# Designing a minibinder for ribosome-binding factor A

The target is bacterial ribosome-binding factor A.

Target sequence: MNNNKPYSRLERINNQILSIIGDAFIERMPSSEFGLLTISRVKVSSDLRNADIFYTVFNPQKTKKELNIAINKKRKFFRKILSIKMQTKNIPDLSFYYDDTFEYQNHLNELFKKINIK

Starting binder: DEIEEDEEELEIAFQAAIEELLEIFKEAGGDEKKQKKVQRAIQDYVTIYYQILDELEELLEEQ

Backbone model:
Amino acid sequence: MNNNKPYSRLERINNQILSIIGDAFIERMPSSEFGLLTISRVKVSSDLRNADIFYTVFNPQKTKKELNIAINKKRKFFRKILSIKMQTKNIPDLSFYYDDTFEYQNHLNELFKKINIK
Amino acid sequence: DEIEEDEEELEIAFQAAIEELLEIFKEAGGDEKKQKKVQRAIQDYVTIYYQILDELEELLEEQ
Repeated sequence: MNNNKPYSRLERINNQILSIIGDAFIERMPSSEFGLLTISRVKVSSDLRNADIFYTVFNPQKTKKELNIAINKKRKFFRKILSIKMQTKNIPDLSFYYDDTFEYQNHLNELFKKINIK
Repeated sequence: DEIEEDEEELEIAFQAAIEELLEIFKEAGGDEKKQKKVQRAIQDYVTIYYQILDELEELLEEQ
């Protein structure tokens, strides 16, 4: 009853988008072609017109540039998935950004591959 | 200092869990169902990690 604050609505929409697009990455973006794509953060504008989706990748199969181009070419495909699964009337336009917060994580993965090969 | 130490411990534990999940993913090989399960676990861990980081950042800003 007292748990629905206005600013928490944007967090719920962020989480819903994260879940839906995360599932789409798993089902529609093969890890053998792209690497393990995951979503780190979603930021929806307060007017719900735009969503910035930040992603990272483990064991990348493409360069950061190639990944970002390929994912953003599919913006309308991902937006269509949102329109089917979200219960809101307005579906935001999507923009995908590589999240370099996990640069340290990628470095550790390369080190572990190096040790294992040796 | 306490928050920075907790964040560092969180990062170490998170990286260990992700590395273990990545190894399980590699061991699954051509088992598509198992690979998708592991990939979903990786997504869930990344989500939780960022949620915790955001909460820690909010605590720092309140100080």

All structures and outcomes described here are computational predictions, not experimental measurements.

## Contacts along both binder helices

Problem: How does the starting binder respond to Phe14 to Gly, Gln15 to Arg, Phe25 to Tyr and Gln51 to Glu?

Solution: It ranks worse, with no reliable placement on the target. Originally, Phe14, Gln15 and Phe25 rest against target Phe102, Gln105 and Leu36, respectively. Glycine removes a ring and tends to weaken helices, but no single change can be blamed.

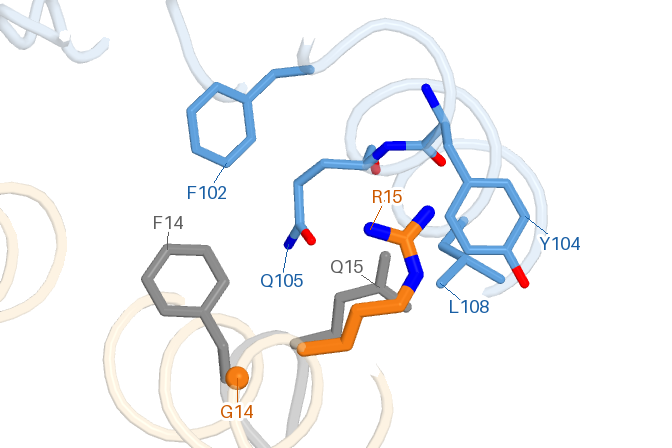
Binder Gln15 to Arg and Phe14 to Gly, overlaid on the earlier pose near target Phe102 and Gln105, with old side chains gray, new ones orange and target residues blue. Each close-up shows one of several predicted models, with close polar atoms joined by dashes; the text goes by what most predictions agree on, which may be fewer bonds.

Problem: What follows from Gln15 to Tyr, Ile18 to Met, Lys36 to His and Gln43 to Met?

Solution: The calculation disfavors them, and the pose is uncertain. Histidine probably cannot reproduce Lys36's salt bridge to target Glu27, and methionine lacks the amide with which Gln43 hydrogen-bonds to the target's Ile39 backbone.

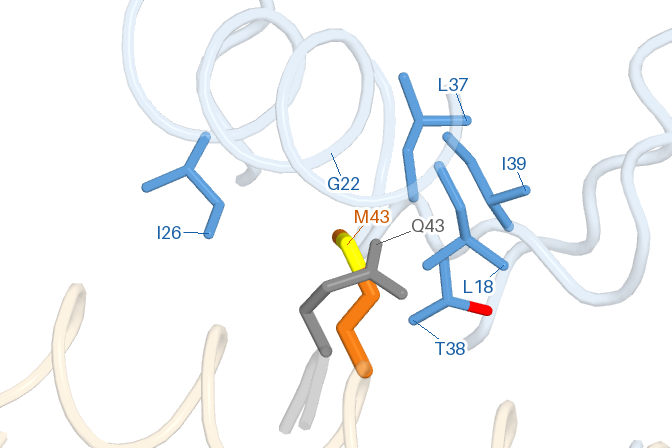
Binder Gln43 to Met near target Thr38 and Ile39.

Problem: How do Glu11 to Ala, Gln39 to Asn, Arg40 to Leu and Tyr49 to Arg fare?

Solution: They score below the starting binder, without a dependable pose. Losing Arg40's salt bridge to target Asp23, or Tyr49's ring against target Phe102, may contribute.

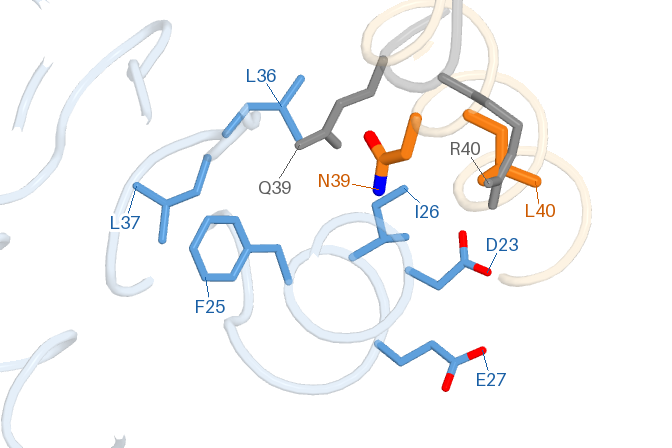
Binder Gln39 to Asn and Arg40 to Leu near target Asp23, Ile26 and Leu36.

Problem: What is the effect of Leu22 to Lys, on the first helix, with Ile42 to Met, on the second?

Solution: The pair ranks better and is kept. Both positions still touch target Phe58, while Lys22 adds packing and a backbone-mediated hydrogen bond with target Asn59. The binder also shifts, and credit cannot be divided between the two changes.

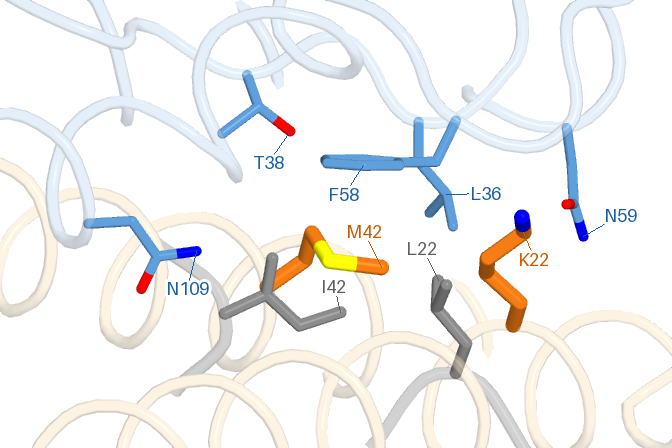
Binder Leu22 to Lys and Ile42 to Met near target Phe58 and Asn59.

Problem: How do Leu10 to Glu, Tyr49 to Asp, Glu57 to Met and Leu60 to Ala compare with the best design so far?

Solution: They bring a large predicted loss and no trustworthy pose. Before the changes, Leu10 covers target Leu108, and Leu60 covers target Leu111, Lys114 and Ile115. Charged or small replacements plausibly suit this mostly hydrophobic surface poorly.

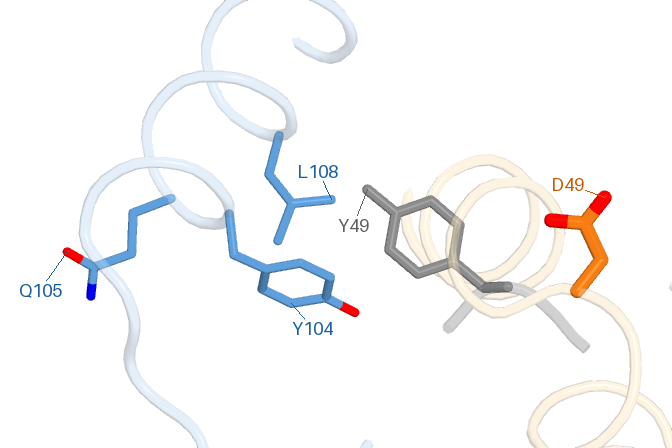
Binder Tyr49 to Asp near target Tyr104, Gln105 and Leu108.

## The target's strands and nearby helices

Problem: What does Gln39 to His do on the second helix?

Solution: It is favored by the calculation and carried forward. Histidine preserves glutamine's contacts with target Ile26 and Leu36 and its hydrogen bond to the Leu37 backbone. The ring also packs against Leu37, suggesting a snugger fit, and binder Arg40 gains a salt bridge to target Glu27.

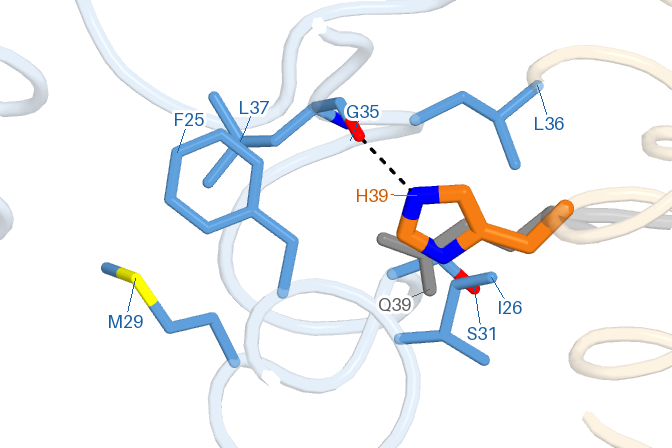
Binder Gln39 to His near target Ile26, Leu36 and Leu37.

Problem: What about Gln15 to Leu, Ile18 to Leu, Gln35 to Asn and Asp54 to Leu?

Solution: This variant ranks far worse and cannot be placed confidently. Gln15 and Gln35 only graze the target, so likelier causes are disturbing Ile18 against target Phe58 or removing Asp54's salt bridge to target Arg41.

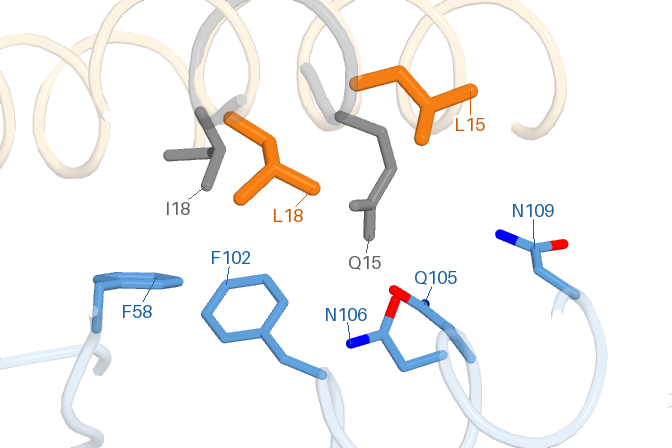
Binder Ile18 to Leu and Gln15 to Leu, overlaid on the earlier pose near target Phe58 and Phe102.

Problem: How does Gln43 to Arg fare alone?

Solution: It is predicted to destabilize the complex greatly. Arginine forms a salt bridge with target Asp23 but gives up glutamine's packing and backbone hydrogen bond at target Ile39. The new charge pair apparently cannot replace that close fit to the strand.

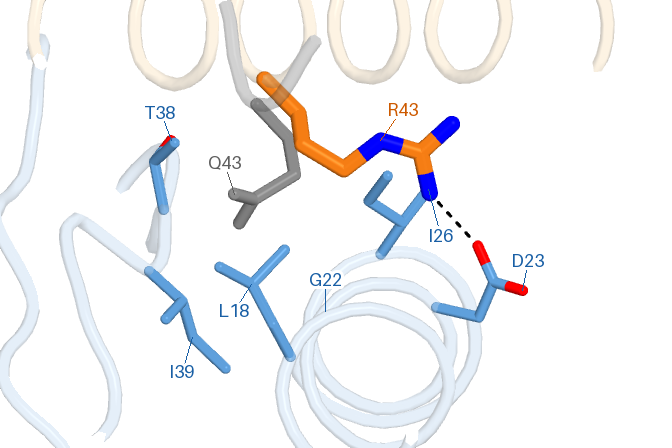
Binder Gln43 to Arg near target Asp23, Thr38 and Ile39.

## The target's C-terminal helix and Phe58

Problem: What happens with Glu7 to Arg, Glu11 to Thr, Ile12 to Glu and Gln15 to Lys, all on the first helix?

Solution: The set scores above the best design so far and is adopted. Positions that scarcely met the target now engage it in a shifted pose. Arg7 hydrogen-bonds to target Gln105, and Thr11 lies against target Phe102, Gln105 and Asn109. Glu12 and Lys15 hydrogen-bond to target Asn109 and Asn106 and form salt bridges with target Lys113 and Glu110, respectively. Binder Glu8 also reaches Asn109. This polar network probably outweighs Glu12's closeness to the like-charged Glu110.

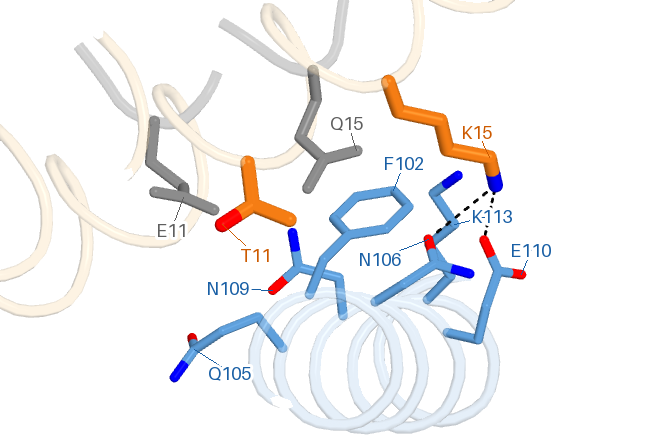
Binder Glu11 to Thr and Gln15 to Lys near target Phe102, Asn106 and Glu110.

Problem: What results from Lys15 to Trp, Lys22 to Tyr, Val46 to Ile and Tyr50 to Gln?

Solution: The predicted loss is large. Tyr22 adds contacts and Ile46 trades some, but Trp15 forfeits the bonds to target Asn106 and Glu110. Gln50 keeps only target Phe102, whereas tyrosine also spans Ser40, Arg41, Asp99 and Thr101. New aromatic packing seemingly fails to compensate.

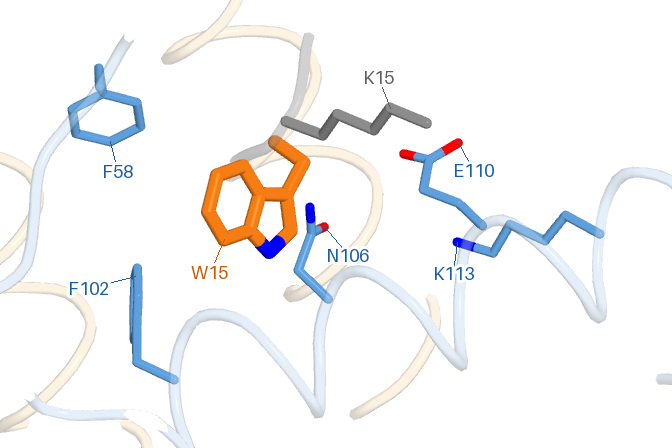
Binder Lys15 to Trp near target Phe58, Asn106 and Glu110.

Problem: How does Ile18 to Leu rank by itself?

Solution: It ranks far worse. Leucine still touches target Phe58, but the binder moves, and the hydrogen bonds from Arg7 to target Gln105 and Glu8 to target Asn109 disappear. Isoleucine's branching may set the helix's position.

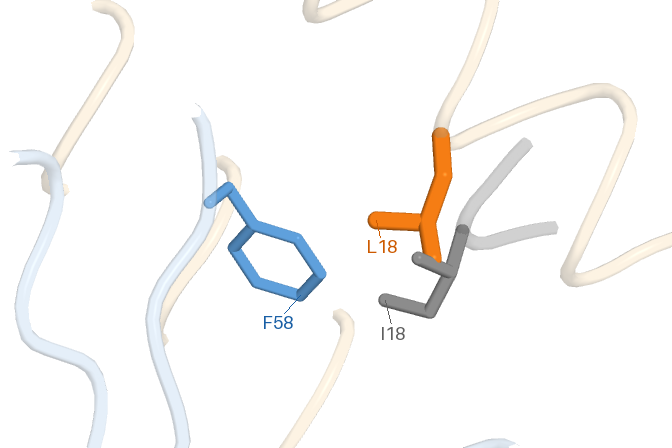
Binder Ile18 to Leu beside target Phe58.

Problem: How do Phe14 to Ser, Lys15 to His, His39 to Met and Gln43 to Leu perform?

Solution: They are strongly disfavored by the calculation. Met39 and Leu43 keep some packing but lose the hydrogen bonds to the target's Leu37 and Ile39 backbones, while His15 loses lysine's polar links to target Asn106 and Glu110. Any of these may matter, as may the missing Phe14 ring.

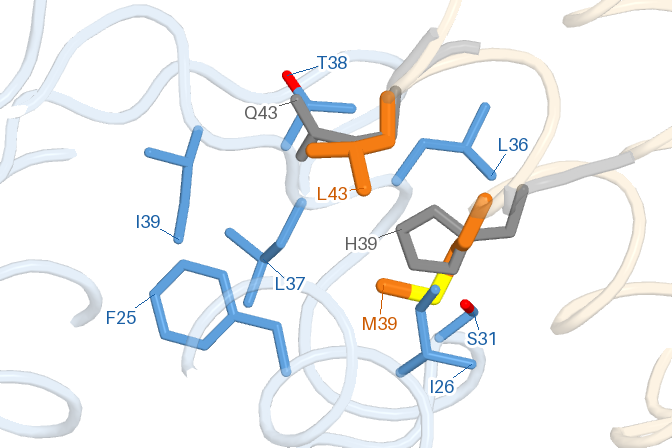
Binder His39 to Met and Gln43 to Leu near target Leu37 and Ile39.

## The binder's N-terminus and first helix

Problem: What does Asp1 to Asn do at the binder's tip?

Solution: It gives a predicted gain and is retained. Neither residue steadily touches the target, so contacts do not explain the result.

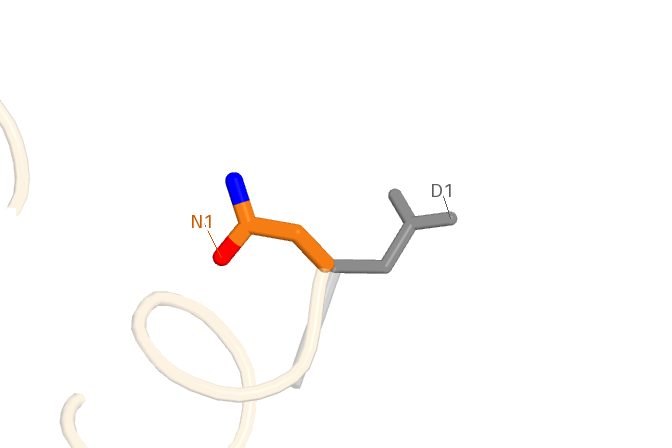
Binder Asp1 to Asn, with no target residue near enough to draw.

Problem: What is the outcome of Phe14 to Leu?

Solution: It scores below the best design so far. Phenylalanine touches target Phe58 and Phe102, whereas leucine holds neither. The pose shifts and binder Glu8 leaves target Asn109, suggesting that the ring helps seat the helix.

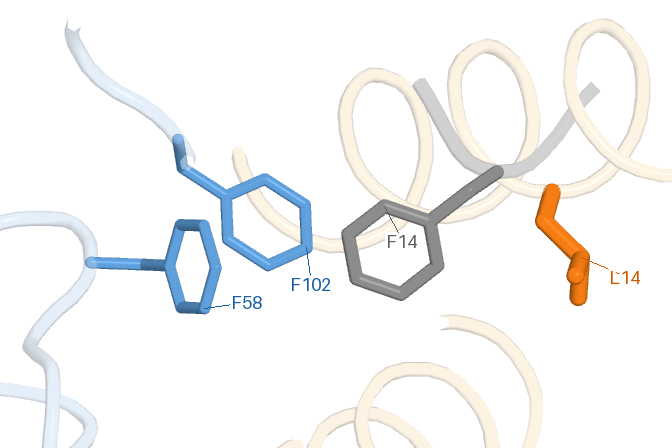
Binder Phe14 to Leu near target Phe58 and Phe102.

Problem: How does Arg7 to Asn compare?

Solution: It is predicted to destabilize the complex substantially. Asparagine meets target Phe112 instead of Gln105, while binder Glu8 and Thr11 lose target Asn109 and Phe102, respectively. Arginine's reach may help keep these neighbors aligned.

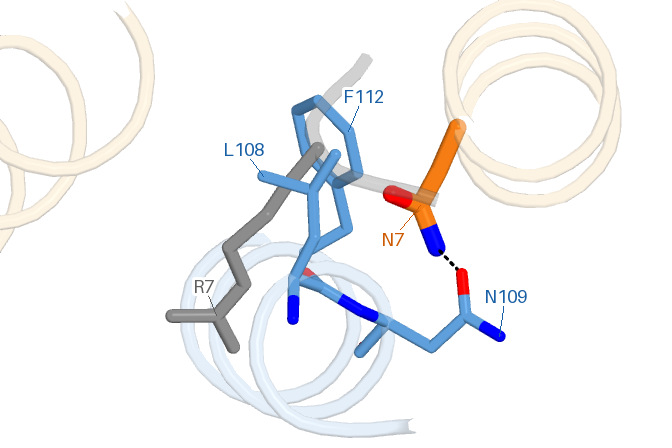
Binder Arg7 to Asn near target Asn109 and Phe112, with the old binder overlaid on the new pose.

Problem: What comes of Lys22 to Gln?

Solution: It ranks about the same, and lysine stays. Packing on target Phe58 gives way to a hydrogen bond with target Asn59, apparently an even trade.

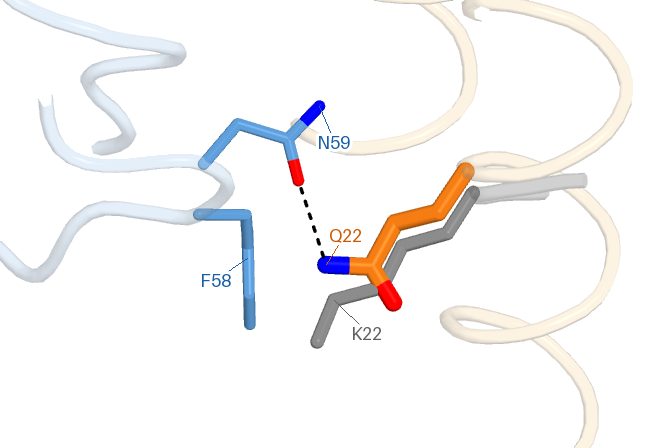
Binder Lys22 to Gln near target Phe58 and Asn59.

## What the target wants

The best design overall ranks far better than the start and has a confidently predicted interface. It carries Asp1 to Asn, Glu7 to Arg, Glu11 to Thr, Ile12 to Glu, Gln15 to Lys, Leu22 to Lys, Gln39 to His and Ile42 to Met.

Final binder: NEIEEDREELTEAFKAAIEELKEIFKEAGGDEKKQKKVHRAMQDYVTIYYQILDELEELLEEQ

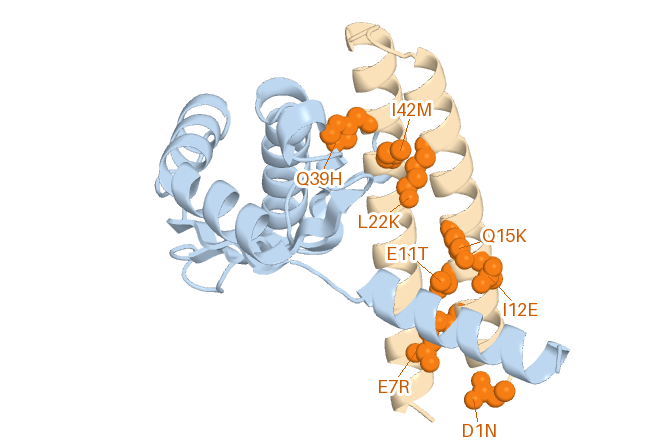
The final complex, with the target pale blue, the binder pale orange and side chains that differ from the start as orange spheres.

The predictions favor an aromatic ring at binder position 14 and isoleucine at 18 against the target's Phe58 and Phe102 patch. Along the target's strands, they favor side chains that both pack and hydrogen-bond to backbone, namely binder His39 and Gln43. The target's C-terminal helix suits the binder's long Arg7, compact Thr11 and the complementary charges of Glu12 and Lys15, though only position 7 is tested alone.

Binder Tyr50 and the salt bridges of Lys36, Arg40 and Asp54 also carry the modelled interface, but are changed only in groups. Position 22 accepts lysine or glutamine. The calculations argue against leucine at 14 or 18, asparagine at 7 and arginine at 43, and more tentatively against trading polar anchors for hydrophobic bulk.